Interviewer: A phenylalanine on a target strand offers this minibinder both a backbone to pair with and a ring to lean on. The target is a DUF6314 domain-containing protein from Paracoccus: MELHDLLTGEWRFGRHASSGERFDGTARFSPMPGGALHYHEQGRITFQNGGSSTFFRDYIYIIRDNLLTVQFQDGRLFHQVALDRHGDEWTGAGHHLCVADDYATTYLIAPGRLRITHDVAGPKKAYRLETEYRCAG

The 67-residue binder starts as: MKKVESVYHVPKEDLEELLKFLIEINSGYYFYVIPSLKNPGTYVVFVSKKKLSKREAIEFLFEEELR

Folding the sequences together gives this model.
């Protein structure tokens, strides 16, 4: 199954930050002209003290062969990852430098399963966000 | 809005915790914290890689709350 088909559709996710925050929500990859996918997620972040906030965010995913390019909505690059196929799973990692911070993004993409991990390392911070997705129905 | 990466809706009492988190995870971003027009006692927080003018931020608030 090709990457575009594996991603397209609706997902439920849980996300955990190394600082203890938890996220729960839904996401959707929707086809766009030219074979790109619009990514929309929405949900709730819960803080350790019990407080919460709702949120949403959007990205554009562009797939060319094994290269996954993720952009902000205005077309600027967020990150880019080359993926390797192993059976029915695609995996890979890439780096995005933002000023002094190194952003490492890792993907696992398989039928009905998606995992995205962000590791951030910089002079003033280090954290990890891990998001697990399952098909929503 | 195209310039805004993410939008958060948060009660006043949870704003400090949200901002601590957003500052921790986002490098080189701008945050715009504006009282909600639609839901008194809550705030809308826009997260953007680009600096927004005060007018732009207010216009985005109207756009968001009229959706």
């Amino acid at each position: 199954m090709e990457l575009h088909d594996l991603l397209t559709g609706e997902w439920r996710f849980g996300r955990h930050a190394s600082s203890g925050e938890r996220f729960d929500g839904t996401a959707r990859f929707s086809p766009m002209p030219g074979g790109a996918l619009h990514y929309h997620e929405q949900g709730r972040i819960t803080f350790q003290n019990g407080g919460s906030s709702t949120f949403f965010r959007d990205y554009i995913y562009i797939i060319r062969d094994n290269l996954l390019t993720v952009q902000f909505q205005d077309g600027r690059l967020f990150h880019q990852v080359a993926l390797d196929r192993h059976g029915d799973e695609w995996t890979g990692a890439g780096h995005h430098l933002c000023v002094a911070d190194d952003y490492a993004t890792t993907y696992l993409i398989a039928p009905g399963r998606l995992r995205i991990t962000h590791d951030v390392a910089g002079p003033k911070k280090a954290y990890r966000l891990e998001t697990e997705y399952r098909c929503a129905g | 809005m195209k310039k805004v990466e993410s939008v958060y809706h948060v009660p006043k009492e949870d704003l400090e915790e949200l901002l601590k988190f957003l500052i921790e995870i986002n490098s080189g971003y701008y945050f715009y914290v504006i009282p909600s027009l639609k839901n008194p006692g809550t705030y809308v927080v826009f997260v953007s890689k680009k600096k927004l003018s005060k007018r732009e931020a207010i216009e985005f608030l109207f756009e968001e709350e009229l959706r």

How do they meet?

Designer: The binder's first strand pairs with that residue, Phe56, and with target Thr54, while its first helix covers target Phe23, Ile45 and Phe47. All structures and outcomes here are computed, not measured.

Interviewer: What does binder mutant Glu5→Asp/Asp14→Asn do?

Designer: Strand residue Glu5 hydrogen-bonds to target Tyr59 and touches Phe72; helical Asp14 bonds to target Ser52's backbone. Computed binding goes down sharply. Asn14 retains its contacts, but Asp5 loses Tyr59, probably through shorter reach.

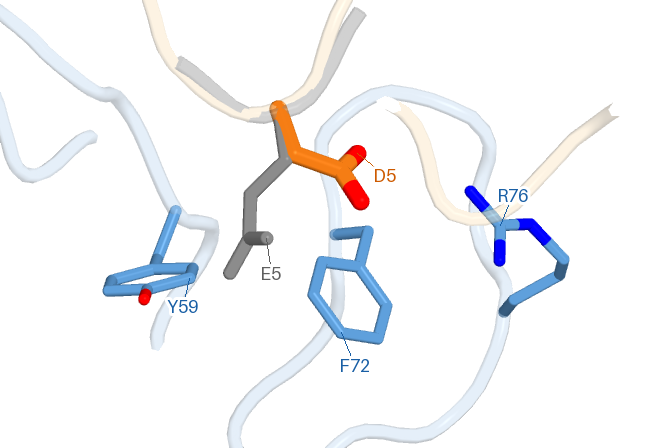
Glu5→Asp, old side chain gray and new orange, with target Tyr59, Phe72 and Arg76 blue. The close-ups each come from a single predicted structure, whose polar contacts are dashed; the text counts only contacts that most of the models share.

Interviewer: And Met1→Leu/Glu64→Val?

Designer: Terminal Met1 grazes target Gln73; Glu64, in the second helix, touches target Phe56. The predicted effect is positive, making this the working design. Both replacements contact Phe56, plausibly giving its ring better nonpolar cover, and Leu1 adds a backbone hydrogen bond with Gln73.

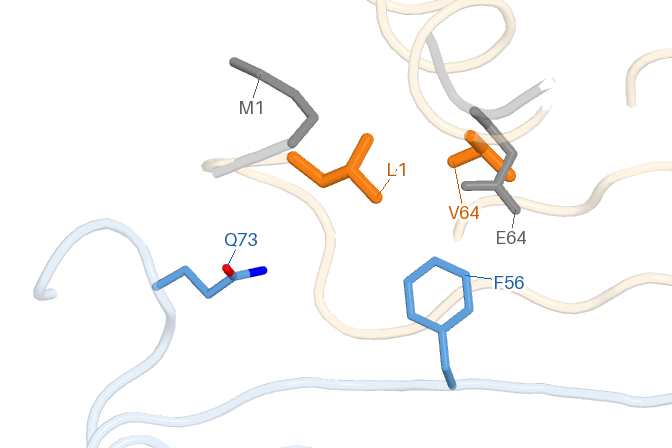
Met1→Leu/Glu64→Val with target Phe56 and Gln73.

Interviewer: What about Tyr8→Met/Lys50→Glu?

Designer: Strand residue Tyr8 rests against target Ile45 and Phe55; loop residue Lys50 touches the similarly charged target Arg76. There is a large predicted loss, with no reliable placement. Removing the ring may outweigh any relief of repulsion.

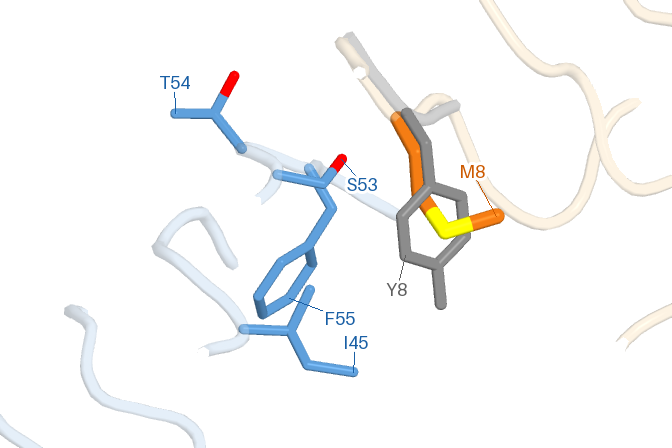
Tyr8→Met overlaid on the earlier pose, with target Ile45 and Phe55.

Interviewer: Ser6→His/Tyr8→Phe?

Designer: On the strand, Ser6 touches target Arg57, and Tyr8 target Ile45 and Phe55. Predicted binding is much weaker. Those contacts persist and His6 hydrogen-bonds to Arg57, but binder Glu5 trades target Tyr59 for Arg76, and Leu1 loses its bond. The strand may shift, though the cause is unclear.

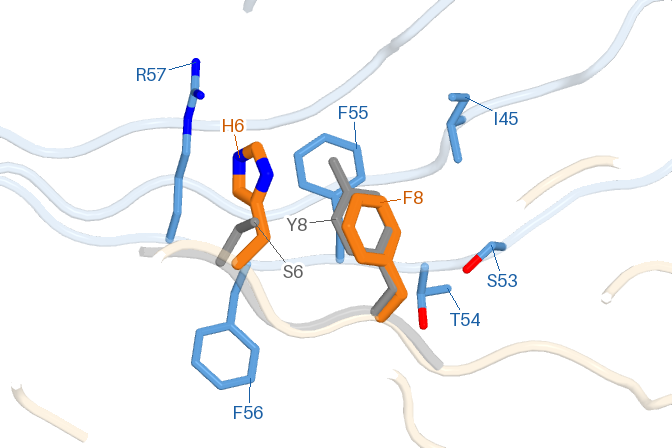
Ser6→His/Tyr8→Phe with target Ile45, Phe55 and Arg57.

Interviewer: How does Leu18→Met/Phe21→Tyr fare in the first helix?

Designer: Leu18 contacts target Phe47 and Ser53; Phe21 meets target Glu21, Phe23 and Ile45. Computed binding goes down steeply, and the binder's position becomes uncertain. Perhaps this largely oily patch accommodates an added hydroxyl or a reshaped side chain poorly.

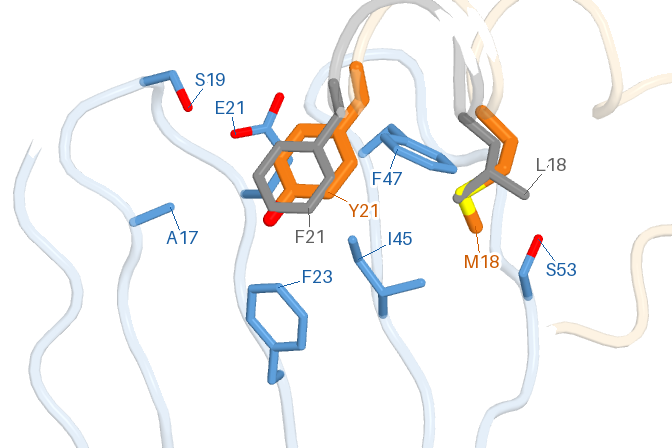
Leu18→Met/Phe21→Tyr with target Glu21, Phe23, Ile45 and Phe47.

Interviewer: And Ile25→Leu/Ser27→Trp?

Designer: Ile25, ending that helix, touches target Tyr127; loop residue Ser27 hydrogen-bonds to target Asp101, Tyr103 and Lys125. Predicted binding is about unchanged, so neither mutation stays. Leu25 still touches Tyr127, while Trp27 finds no lasting partner, suggesting serine's bonds are dispensable.

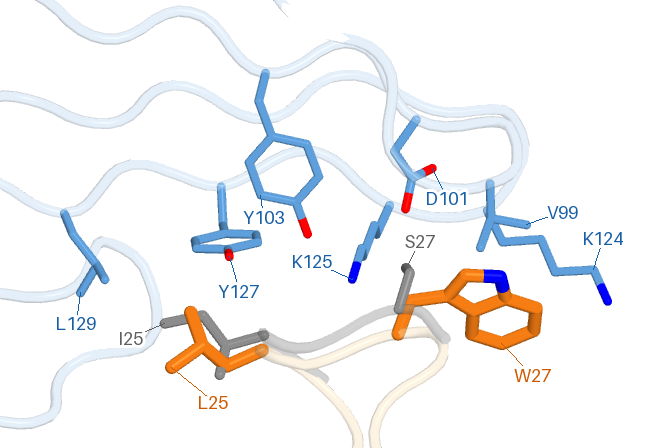
Ile25→Leu/Ser27→Trp with target Asp101, Lys125 and Tyr127.

Interviewer: His9→Ala/Leu18→Tyr?

Designer: His9 makes backbone bonds with target Ser53 and Thr54; Leu18 sits against target Phe47 and Ser53. The predicted effect is strongly negative. No dependable arrangement emerges, possibly because tyrosine crowds the helix against the target.

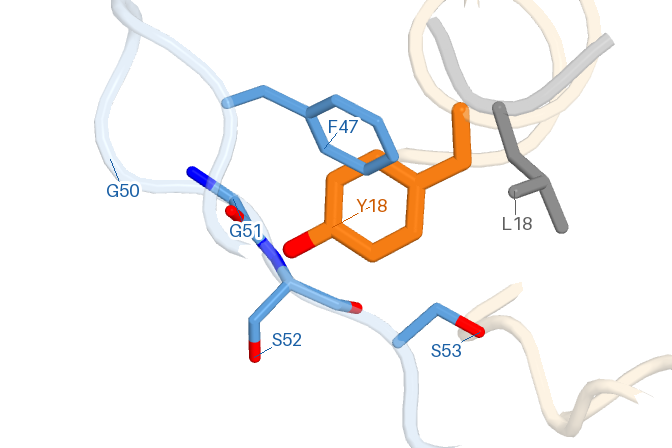
Leu18→Tyr overlaid on the earlier pose, with target Phe47 and Ser53.

Interviewer: What happens with His9→Ile/Glu24→Arg?

Designer: His9 pairs with target Thr54; helical Glu24 has a backbone bond with target Lys125. Computed binding goes up, and both join the working design. Ile9 preserves the pairing and adds a Thr54 bond. Arg24 hydrogen-bonds to target Ser19 and forms a salt bridge with target Glu21, while binder Glu5 swaps Tyr59 for Arg76. Charge matching and isoleucine's strand preference may both help.

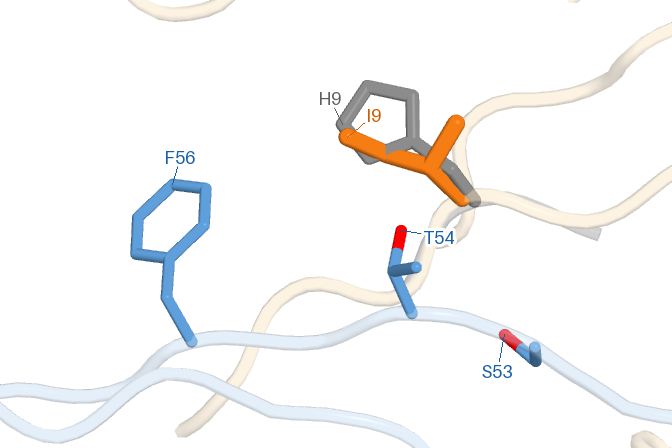
His9→Ile with target Ser53, Thr54 and Phe56.

Interviewer: Tyr8→Trp/Arg67→Phe?

Designer: Tyr8 covers target Ile45 and Phe55; terminal Arg67 brushes target Phe56. The predicted effect is roughly neutral, and neither is kept. Trp8 additionally reaches target Phe23, while Phe67 has no stable contact. Position 8 apparently has room for a larger ring.

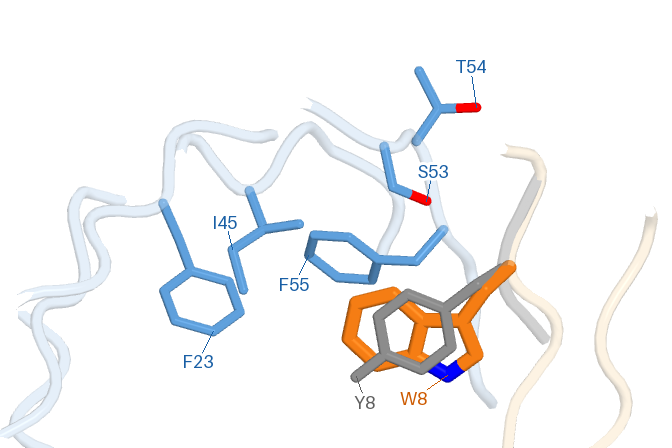
Tyr8→Trp with target Phe23, Ile45 and Phe55.

Interviewer: And Tyr8→Thr/Ile9→Tyr?

Designer: Tyr8 occupies that same patch, while Ile9 pairs with target Thr54. A large predicted loss follows, without a trustworthy pose. Threonine may be too small to replace the ring, though Tyr9 could contribute.

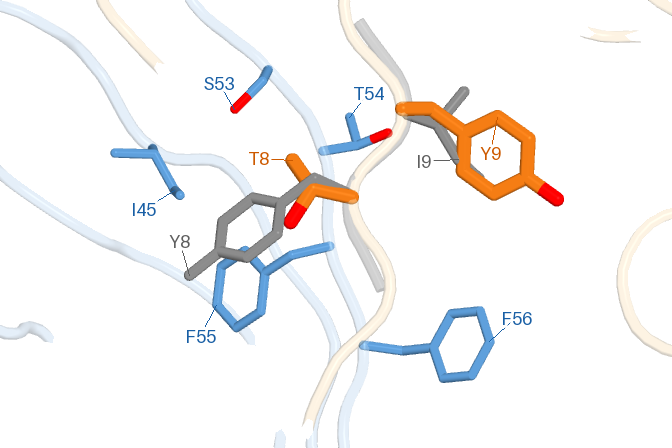
Tyr8→Thr/Ile9→Tyr with target Ile45, Thr54 and Phe55.

Interviewer: What about Lys2→Gln/Leu18→Met?

Designer: Loop residue Lys2 skims target Asp74; Leu18 touches target Phe47 and Ser53. Predicted binding is weaker. Gln2 settles against Asp74, but Met18 loses Ser53 and binder Ile9 loses some hydrogen bonding. Leucine's shape may help seat the neighboring strand.

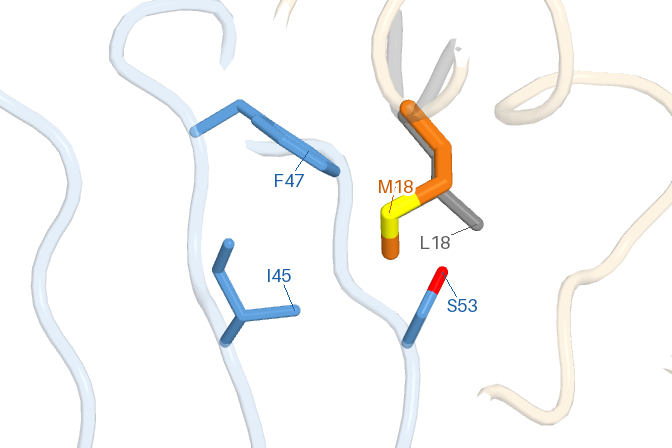
Leu18→Met with target Ile45, Phe47 and Ser53.

Interviewer: Glu17→Gln/Val64→Lys?

Designer: Helical Glu17 lies against target Phe47 and Asn49, and Val64 against target Phe56. Computed binding goes down markedly. Gln17 adds an Asn49 hydrogen bond and Lys64 still touches Phe56, but binder Glu5's salt bridge disappears. A charge beside that ring may be unfavorable.

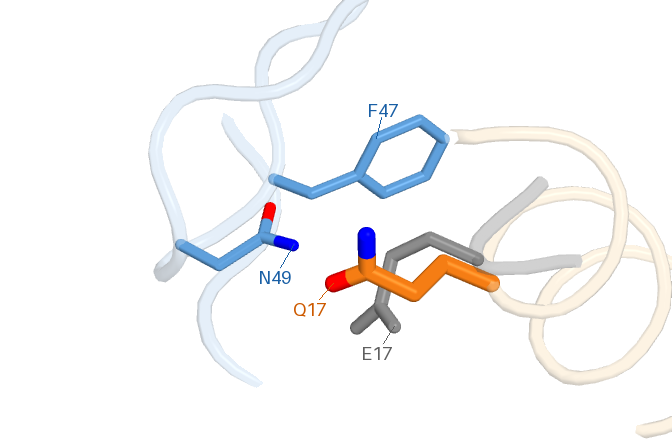
Glu17→Gln with target Phe47 and Asn49.

Interviewer: How about Val10→Ile/Val64→Ala?

Designer: Strand residue Val10 meets target Ser53; Val64 covers target Phe56. The predicted loss is large. Ile10 also reaches target Phe47, but binder Asp14 and Leu18 shed contacts, and Ala64 scarcely reaches Phe56. Crowding and lost cover are both plausible.

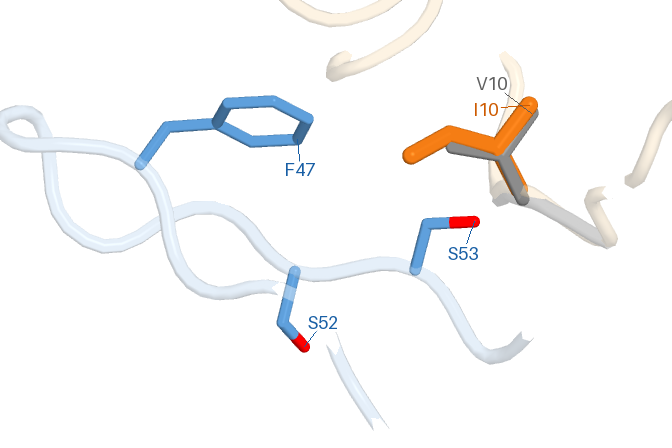
Val10→Ile with target Phe47, Ser52 and Ser53.

Interviewer: Ile9→Val/Arg67→Lys?

Designer: Ile9 bonds with target Ser53 and Thr54; Arg67 lightly contacts target Phe56. Computed binding holds about level, leaving the working design unchanged. Val9 maintains the pairing, probably because it also suits strands, and Lys67 has no consistent partner.

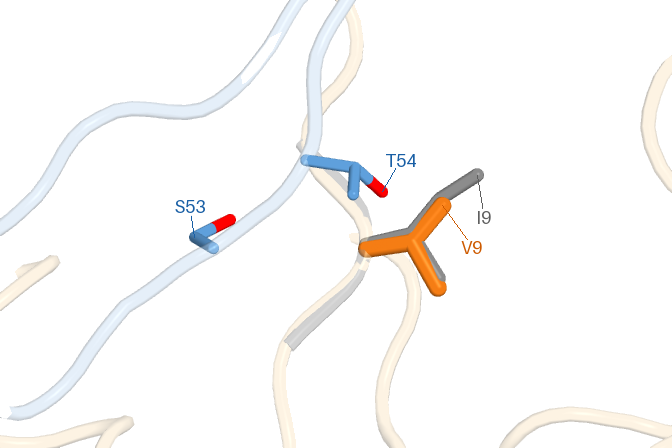
Ile9→Val with target Ser53 and Thr54.

Interviewer: And Ser6→Glu/Leu18→Ile?

Designer: Ser6 touches target Arg57, and Leu18 target Phe47 and Ser53. Predicted binding is far weaker, despite Glu6's salt bridge with Arg57. Ile18 exchanges Ser53 for target Ile45, and binder Ile9 loses bonds, again suggesting that leucine's shape matters.

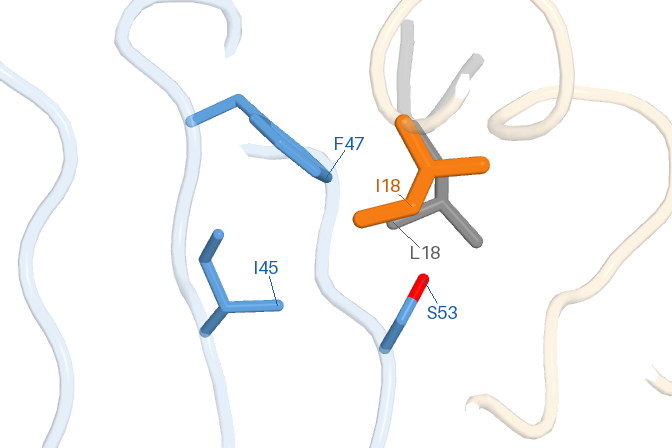
Leu18→Ile with target Ile45, Phe47 and Ser53.

Interviewer: What does Ile25→Met/Ser27→Pro do?

Designer: Ile25 touches target Tyr127, with a backbone bond too; Ser27 hydrogen-bonds to target Lys125. There is a predicted gain, and both are kept. Met25 spans target Tyr127 and Leu129, and Pro27 rests against Lys125. Broader nonpolar contact seems to outweigh the lost bonds.

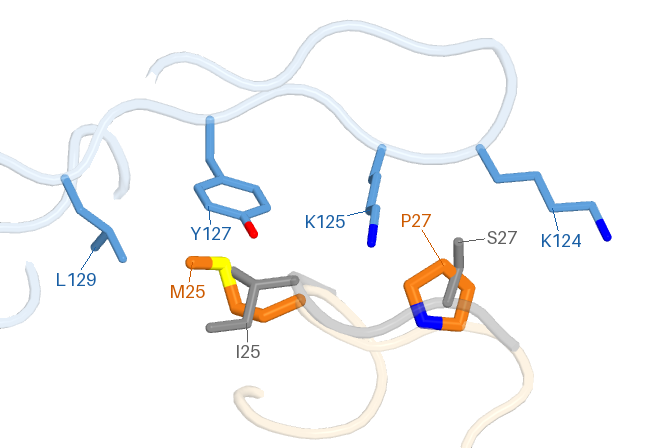
Ile25→Met/Ser27→Pro with target Lys125, Tyr127 and Leu129.

Interviewer: Which design is best overall?

Designer: The one carrying Met1→Leu/His9→Ile/Glu24→Arg/Ile25→Met/Ser27→Pro/Glu64→Val: LKKVESVYIVPKEDLEELLKFLIRMNPGYYFYVIPSLKNPGTYVVFVSKKKLSKREAIEFLFEVELR

Its predicted binding is far stronger than at the start, with a confidently modelled interface.

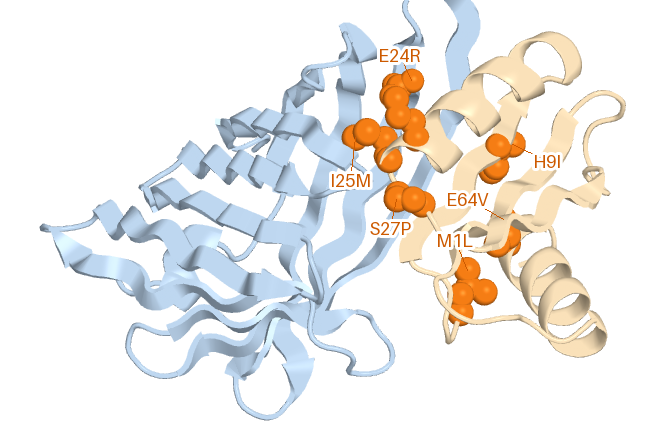
The final complex, target pale blue and binder pale orange, with mutated side chains as orange spheres.

Interviewer: So what does this target want from a binder?

Designer: The predictions favor a strand pairing through binder Val7 and Ile9 with target Phe56 and Thr54, with nonpolar Leu1 and Val64 covering Phe56's ring. Binder position 9 accepts isoleucine or valine, and position 8 tyrosine or tryptophan. Along the helix, they favor Leu18 and Phe21 against the oily patch, Arg24 opposite target Glu21, and Met25 reaching target Leu129, followed by Pro27 in the loop.

They argue against removing the binder's ring at 8, replacing Leu18, shortening Glu5, or putting a charged or tiny residue at 64. Extra polar bonds from positions 6 and 17 do not rescue their mutants. Because the mutations come in pairs, each single-position preference remains an inference.